# Fitting a helix to a surface of grease and charge

How does a small helical binder cover greasy side chains without stranding the charged groups among them? That is the problem posed by this site on a bacterial DUF6036 domain-containing protein, where nonpolar residues on strands and loops lie beside glutamates and arginines.

The target sequence: MLTKSQIISLMEELDEALAARGEVGEILIVGGAVMCLVYNARDATKDVDAVFEPAAIMRKLAAEIAERHNLPADWLNDAAKGFLLPNFERHTVLDLPHLRIMAPEPRYILAMKCLSARWDSSDRDDVAFLVRLLKLKETNAVFKIIEKYYPKNRIPPKTQFFIEELFEQKK

The starting design, a 67-residue minibinder: QRERIRRIRDLYSKLMMLKMWYEVYKKWLKEDGGNDPELKEMIEFLEKEYEKVYKELEKEKEKLKKQ

Computed backbone of the complex, before any changes:
Amino acid sequence: MLTKSQIISLMEELDEALAARGEVGEILIVGGAVMCLVYNARDATKDVDAVFEPAAIMRKLAAEIAERHNLPADWLNDAAKGFLLPNFERHTVLDLPHLRIMAPEPRYILAMKCLSARWDSSDRDDVAFLVRLLKLKETNAVFKIIEKYYPKNRIPPKTQFFIEELFEQKK
Amino acid sequence: QRERIRRIRDLYSKLMMLKMWYEVYKKWLKEDGGNDPELKEMIEFLEKEYEKVYKELEKEKEKLKKQ
């Protein structure tokens, strides 16, 4: 499990490794790492799911860092699934001399989690946090957000059930 | 030199966005049975656009090394 301070320290180490190679890098983080690093809604996360460039160099450097710290080789990974249409605003989380870490706006993270969520996962708690952060009061508000990034006819029925359960307990 | 680094980062952001579009359309193509010609056309467009951006990126990286 990686805390916020550990993720920042590892990113600083990655920045130094890029600098040593005369490279610059870009990371867009998603998943639990956003909840931990941006929102402090989790104390720790298992890994950093991201999209990054330059991909081959970043994978190599991340694996070398993992070996030095006895971390899983995939602590930083670009194997994330469940992306929606990338028509979202993004913001800088950490701007290092050779490495920039960005995250999508919270509405995109909410939508991703709703489309991938299982009822019995940590995604339920993350979605509940984001619903409160965004001051969403009913299921329709959540569906409007999802439909900004994903076509309505491709939203699976399990997502509708998941969203309805979020608001049912407060009736 | 700072302008060139900013340009390289912008090109990285574009490559990353193209990869996300690509993953979405690949998923939809699979969901639709693998034969939707419009999705295939969009995927081919994204592949060509990715190559174009990648070549521009390599040119910008080469110029940075010469400075």
């Amino acid at each position: 499990m990686l805390t916020k301070s550990q993720i920042i320290s590892l990113m600083e180490e990655l920045d130094e490794a890029l600098a040593a190679r005369g490279e610059v890098g870009e990371i867009l983080i998603v998943g639990g790492a956003v909840m931990c690093l941006v929102y402090n809604a989790r104390d720790a996360t298992k890994d950093v799911d991201a999209v990054f460039e330059p991909a081959a160099i970043m994978r190599k450097l991340a694996a070398e860092i993992a070996e030095r710290h006895n971390l899983p080789a995939d602590w930083l990974n670009d194997a994330a699934k469940g992306f929606l249409l990338p028509n979202f605003e993004r913001h800088t989380v950490l701007d290092l001399p050779h490495l920039r870490i960005m995250a999508p706006e919270p509405r995109y993270i909410l939508a991703m989690k709703c489309l991938s969520a299982r009822w019995d996962s940590s995604d339920r708690d993350d979605v509940a946090f984001l619903v409160r952060l965004l001051k969403l009061k009913e299921t329709n508000a959540v569906f409007k957000i999802i439909e900004k990034y994903y076509p309505k006819n491709r939203i699976p029925p399990k997502t509708q059930f998941f969203i309805e359960e979020l608001f049912e307990q407060k009736k | 030199q700072r302008e060139r680094i900013r340009r390289i980062r912008d090109l990285y952001s574009k490559l990353m966005m193209l990869k996300m579009w690509y993953e979405v359309y690949k998923k939809w193509l699979k969901e639709d049975g693998g034969n939707d010609p419009e999705l295939k056309e969009m995927i081919e467009f994204l592949e060509k656009e990715y190559e174009k951006v990648y070549k521009e990126l390599e040119k910008e990286k080469e110029k940075l090394k010469k400075q």

All structures and binding effects here are computed, not measured. Each mutant is made from, and compared with, the parent sequence, meaning the best design so far.

## Along the binder's first helix

Do M16V and M20A give the binder better affinity than the parent sequence has?

Prediction: No, far poorer affinity. Binder Met16 lies across the target's strands, and Met20 reaches target Leu28, Val51, Phe83, Pro86 and Phe88. Valine keeps only Val51, while alanine touches just Leu84 and Pro86. The shorter side chains probably leave nonpolar surface uncovered, though their effects can't be separated.

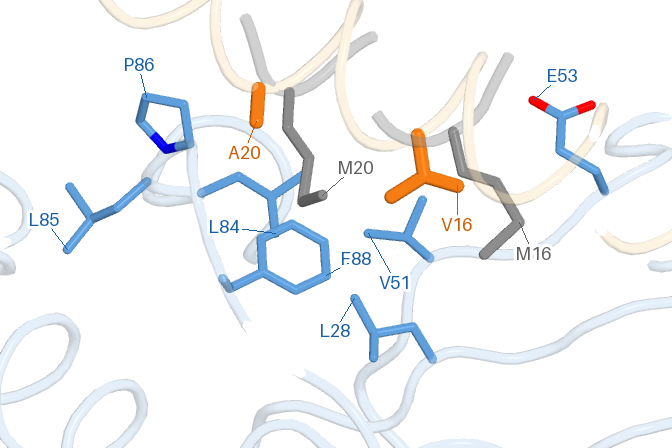
M16V and M20A near target Leu28, Val51 and Pro86, with old side chains gray, new ones orange and target residues blue. These views use one predicted model apiece and draw its polar contacts as dashes; the text follows the consensus of the predictions, so the two can differ.

Would R9D and V24A hurt how the binder sticks?

Prediction: Yes, badly. In the parent sequence, binder Arg9 forms a salt bridge with target Asp95 and hydrogen bonds to the nearby backbone, while binder Val24 rests against target Phe83 and Leu84. The mutant can't be placed reliably. Aspartate might repel Asp95, and alanine might be too short to reach the loop.

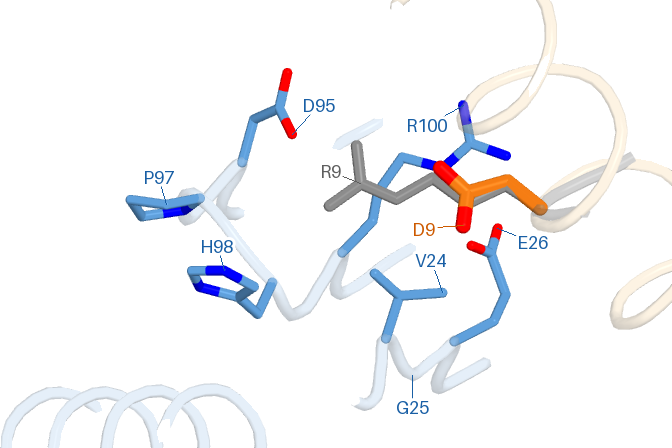
R9D, laid onto the parent's pose, near target Glu26, Asp95 and Arg100.

Does Y12L improve complementarity at the interface?

Prediction: Yes, binding improves. Leucine gives up the tyrosine's hydrogen bond to the backbone of target Val24 but still covers target Val24, Gly25, Glu26, Glu53 and Pro54. Elsewhere, binder Met20 gains target Tyr108. A smaller side chain may let the helix settle more comfortably. Y12L joins the parent sequence.

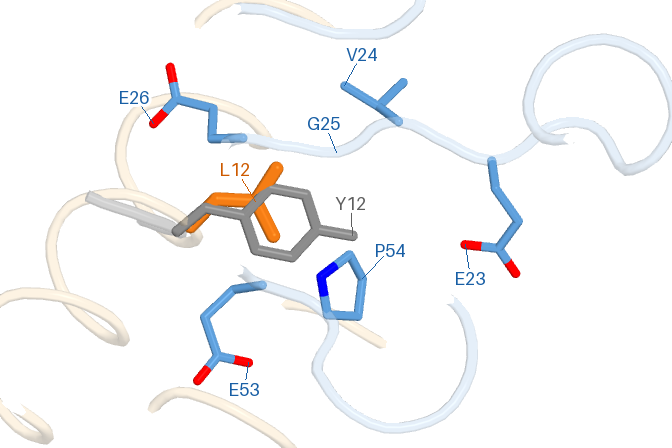
Y12L beside target Val24, Gly25, Glu26, Glu53 and Pro54.

Does the mutant with W21A and E31Q bind more tightly or more loosely than the parent sequence?

Prediction: More loosely. Alanine keeps target Pro86 but loses Leu85, and neutral glutamine gives up the salt bridge to target Arg154. Binder Met20 and Val24 also lose target Phe83. The cost could come from either swap or from that wider rearrangement.

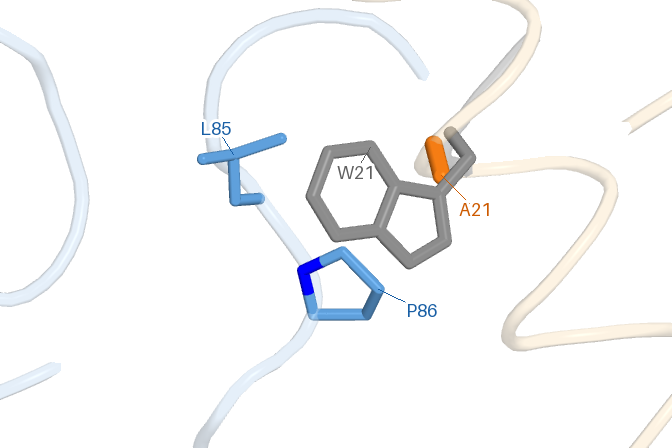
W21A beside target Leu85 and Pro86.

Does M17L give better affinity than the parent sequence has?

Prediction: No, about equal affinity. Methionine and leucine both lean on target Pro86, and these similarly sized nonpolar residues seem interchangeable here. The swap is not kept.

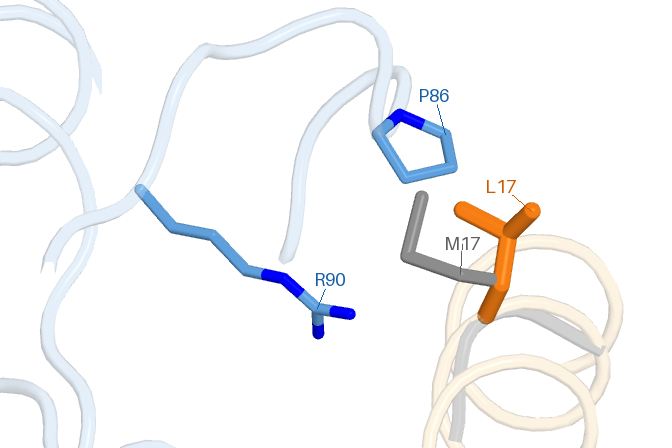
M17L near target Pro86 and Arg90.

## Around the target's Glu53 and Pro54

Would L15Y and L57F weaken the binder's hold?

Prediction: No, likely no real effect. Tyrosine lies against target Glu53 as leucine does, and phenylalanine, on the binder's second helix, makes fuller contact with target Pro54. Losses elsewhere may offset this, including binder Lys19's hydrogen bond to the backbone of target Phe52. Neither swap is kept.

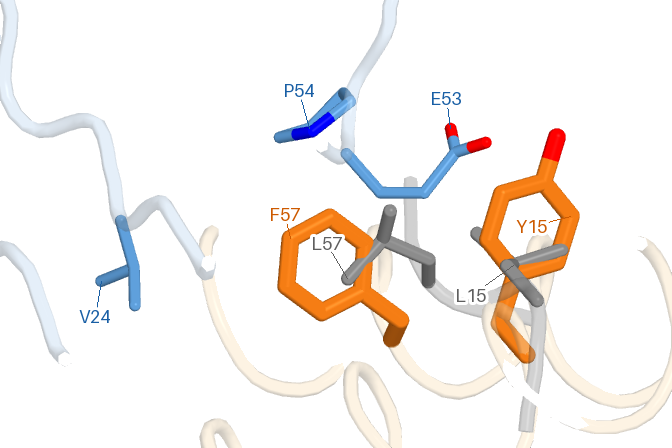
L15Y and L57F around target Val24, Glu53 and Pro54.

Do L12F and K61E improve the fit to the target?

Prediction: No, binding worsens sharply. Phenylalanine touches the same target residues as leucine, but binder Ser13 loses its hydrogen bond to target Glu26. Reversing the charge at binder position 61 breaks its salt bridge to target Glu23, although binder Lys65 takes up that partner. Aromatic bulk, charge repulsion or both could be responsible.

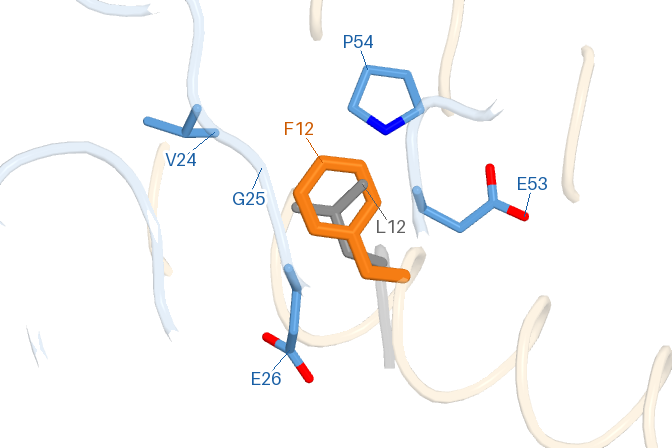
L12F beside target Val24, Glu26, Glu53 and Pro54.

## The patch by target Tyr150 and Arg154

Does the W28Y mutant bind more tightly or more loosely than the parent sequence?

Prediction: More loosely. Binder Trp28, near the end of the first helix, touches target Leu85, Tyr150, Pro151 and Arg154, and hydrogen bonds to Tyr150. Tyrosine keeps only Pro151 and Arg154, which suggests that a single ring can't span the patch.

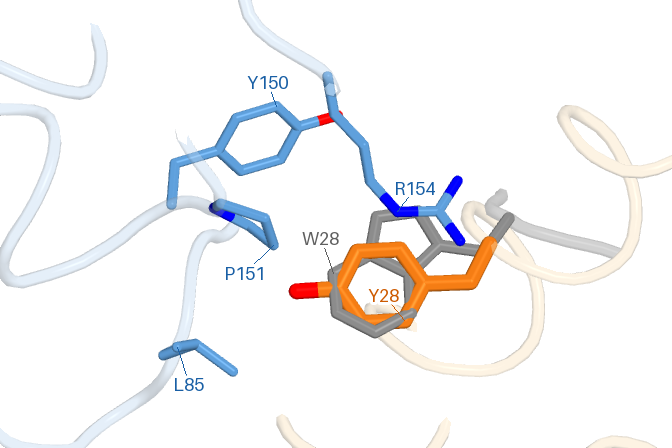
W28Y among target Leu85, Tyr150, Pro151 and Arg154.

Does W28Q raise affinity above that of the parent sequence?

Prediction: No, affinity is far poorer. Glutamine can donate a hydrogen bond, as tryptophan does, but it makes no lasting contact with the patch. The order of tryptophan, then tyrosine, then glutamine points to broad aromatic surface as the useful feature.

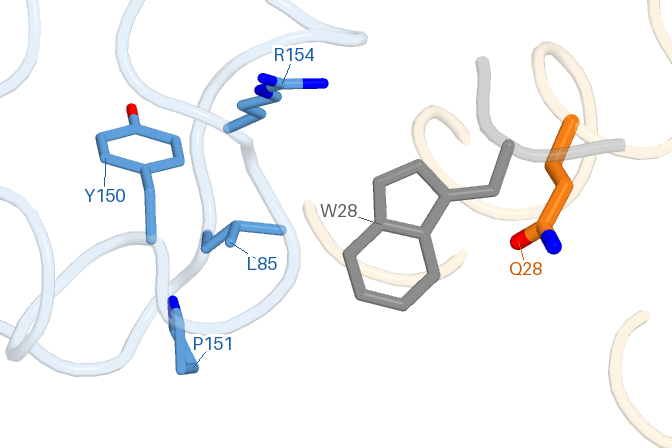
W28Q with target Leu85, Tyr150, Pro151 and Arg154.

## The central strands and neighboring loop

Would M16Y hurt how the binder sticks?

Prediction: Yes, severely. Binder Met16 fits against target Glu26, Leu28, Val51 and Glu53, whereas the tyrosine mutant has no dependable bound arrangement. With no new contacts to inspect, we can only infer that a rigid ring with a polar tip is too much for this space.

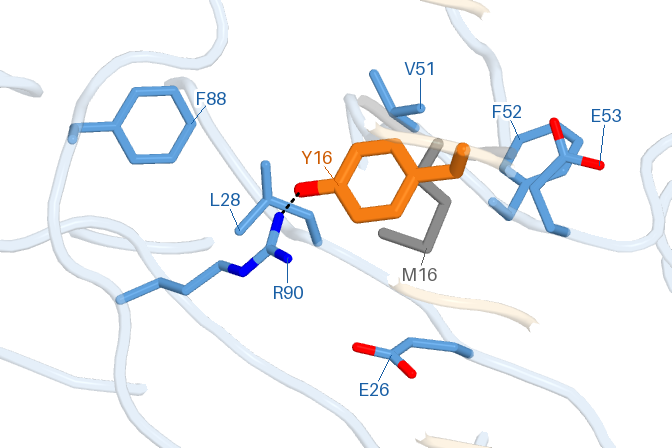
M16Y near target Glu26, Leu28, Val51 and Glu53.

Do M17L and N35T improve complementarity?

Prediction: No, binding is essentially unchanged. Leucine again stands in for methionine on target Pro86. Position 35 lies in a binder loop and has no stable target contact as either asparagine or threonine. The parent sequence stays.

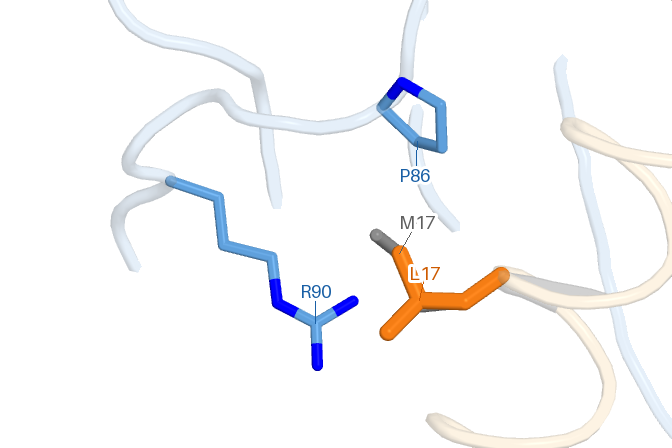
The M17L swap of this pair, near target Pro86 and Arg90.

Is the mutant with V24M and K65W a tighter or a looser binder than the parent sequence?

Prediction: Neither; it binds about as well. Methionine keeps target Leu84 and trades Phe83 for Leu85 and Tyr150, while binder Trp28 loses Leu85. The new tryptophan replaces a barely engaged lysine, touching target Gly22 and hydrogen bonding to its backbone. These new contacts bring no net predicted gain, and neither swap is kept.

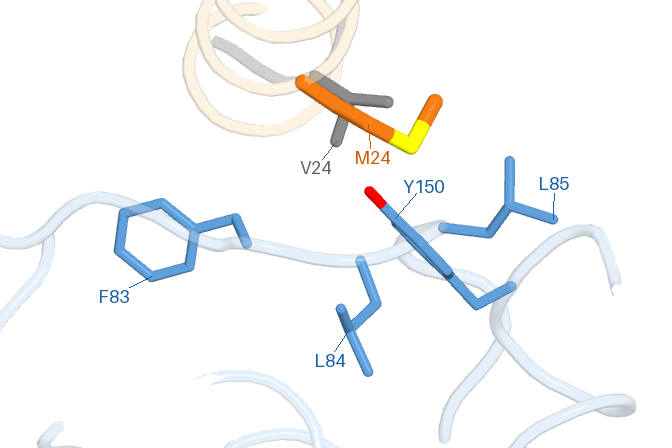
V24M beside target Phe83, Leu84, Leu85 and Tyr150.

## From the rim to the center

Do D32Q and L57H give better affinity than the parent sequence has?

Prediction: No, poorer affinity. Glutamine loses the salt bridge from binder Asp32 to target Arg154, while histidine only grazes target Pro54, as leucine does. The lost charge pair is a plausible cause, but it isn't isolated, and binder Met20 also loses target Phe83 and Tyr108.

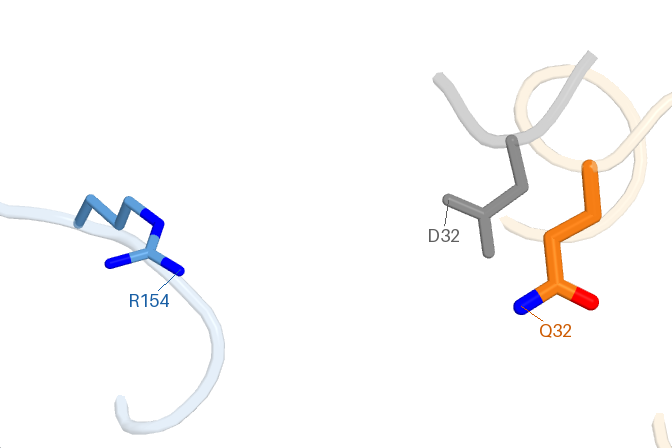
D32Q near target Arg154.

Would M16I and W21A weaken the binder's hold?

Prediction: No, they should actually help. Isoleucine keeps methionine's contacts with target Glu26, Leu28, Val51 and Glu53, and adds Phe52. Alanine gives up target Leu85, but binder Val24 picks it up. Binder Met17 also reaches target Phe88, and binder Ser13 gains a hydrogen bond to target Arg100.

Isoleucine may fill the space with less flexibility to lose on binding. Still, neither swap is tested alone, and W21A also appears in an earlier mutant with poorer predicted binding, so the credit belongs to the pair. Both join the parent sequence.

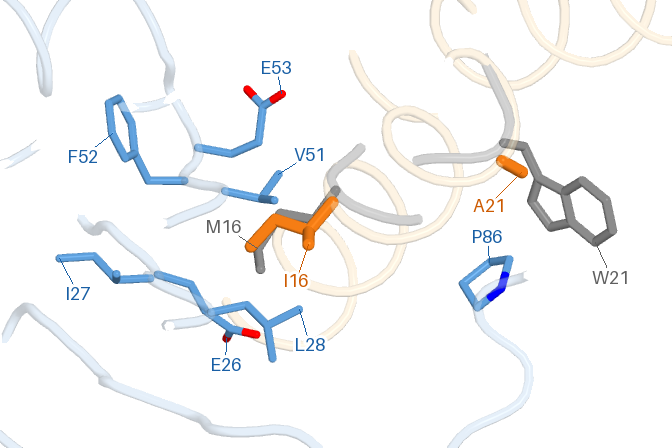
M16I and W21A with target Leu28, Val51, Phe52 and Pro86.

Does L12V improve the fit at the interface?

Prediction: No, binding stays about the same. Valine loses target Val24 and Pro54 but holds Gly25, Glu26 and Glu53. That smaller footprint appears sufficient, though leucine stays in the parent sequence.

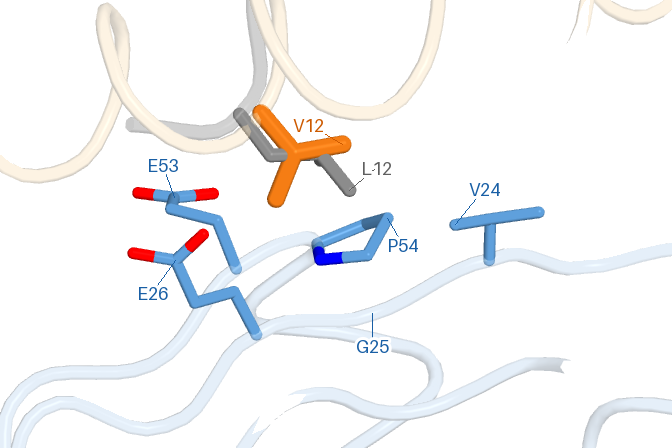
L12V beside target Val24, Gly25, Glu26, Glu53 and Pro54.

## The target's Phe83 and Tyr150 loops

Does the mutant with K27Q and E31A bind more tightly or more loosely than the parent sequence?

Prediction: Neither; it binds about equally well. Binder position 27 only brushes the target with either side chain. Alanine removes binder Glu31's salt bridge to target Arg154, which seems dispensable here, perhaps because binder Asp32 pairs with the same arginine. Neither swap is carried forward.

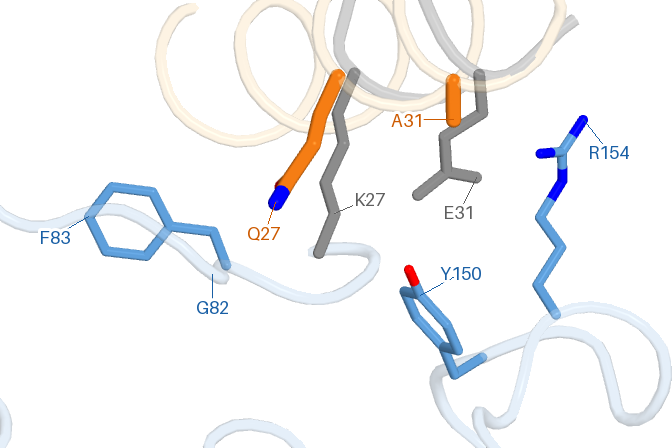
K27Q and E31A near target Gly82, Phe83, Tyr150 and Arg154.

Do S13K and V24F give better affinity than the parent sequence has?

Prediction: No, poorer affinity. Binder Ser13 hydrogen bonds to target Glu26, Arg90 and Arg100, all of which lysine merely skims. Phenylalanine trades target Phe83 for Tyr150 and Pro151, while binder Trp28 loses target Leu85 and its hydrogen bond to Tyr150. Both the broken polar network and crowding of the tryptophan are plausible causes.

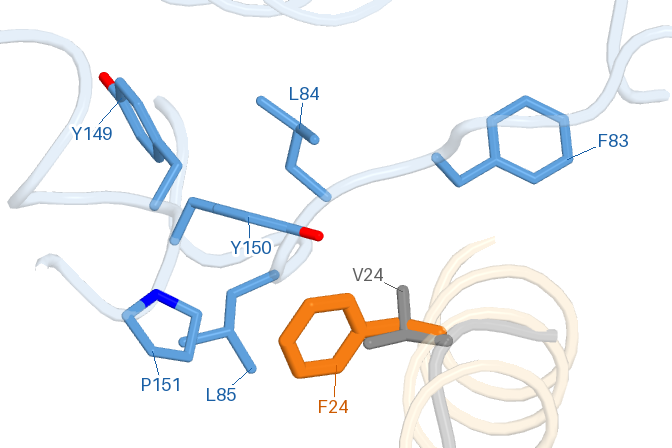
V24F among target Phe83, Leu84, Leu85, Tyr150 and Pro151.

## What this target wants

The best design carries Y12L, M16I and W21A. It is predicted to bind far better than the starting design, and its interface is modelled with confidence.

The final sequence: QRERIRRIRDLLSKLIMLKMAYEVYKKWLKEDGGNDPELKEMIEFLEKEYEKVYKELEKEKEKLKKQ

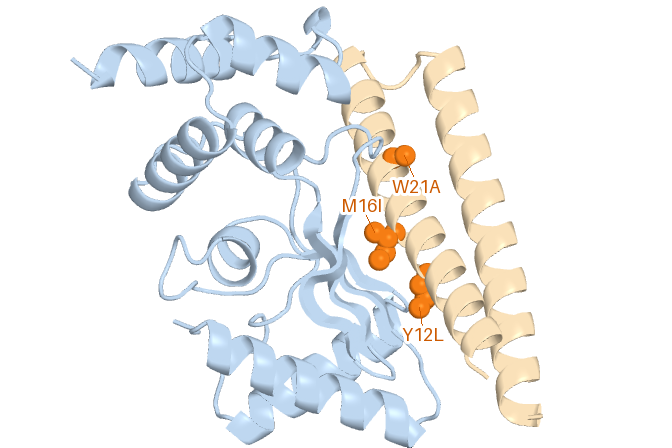
The final complex, with the target pale blue, the binder pale orange and side chains that differ from the start as orange spheres.

The predictions favor a helix that lays medium-sized nonpolar side chains on the target's strands. At binder position 12, that means leucine or valine rather than an aromatic ring. At position 16, it means isoleucine, tested together with alanine at 21, and not tyrosine. Binder Met20 spans the target's strands and adjacent loop, and trimming positions 16 and 20 together is strongly disfavored. Position 17 accepts methionine or leucine.

The clearest place for a large aromatic is binder position 28, where tryptophan links target Leu85 to the Tyr150 patch. Nearby, binder position 24 appears to suit valine or methionine. Alanine and phenylalanine there occur only in paired swaps with poorer predicted binding.

Around this core, the predictions favor keeping binder Arg9, Asp32 and Lys61 opposite target Asp95, Arg154 and Glu23, respectively, along with a small hydrogen-bonding serine at binder position 13. That advice is less certain, since each was changed alongside another residue. Binder Lys27, Glu31 and Asn35 look more forgiving, and added aromatic bulk at binder positions 15, 57 and 65 brings no predicted benefit in the combinations tried.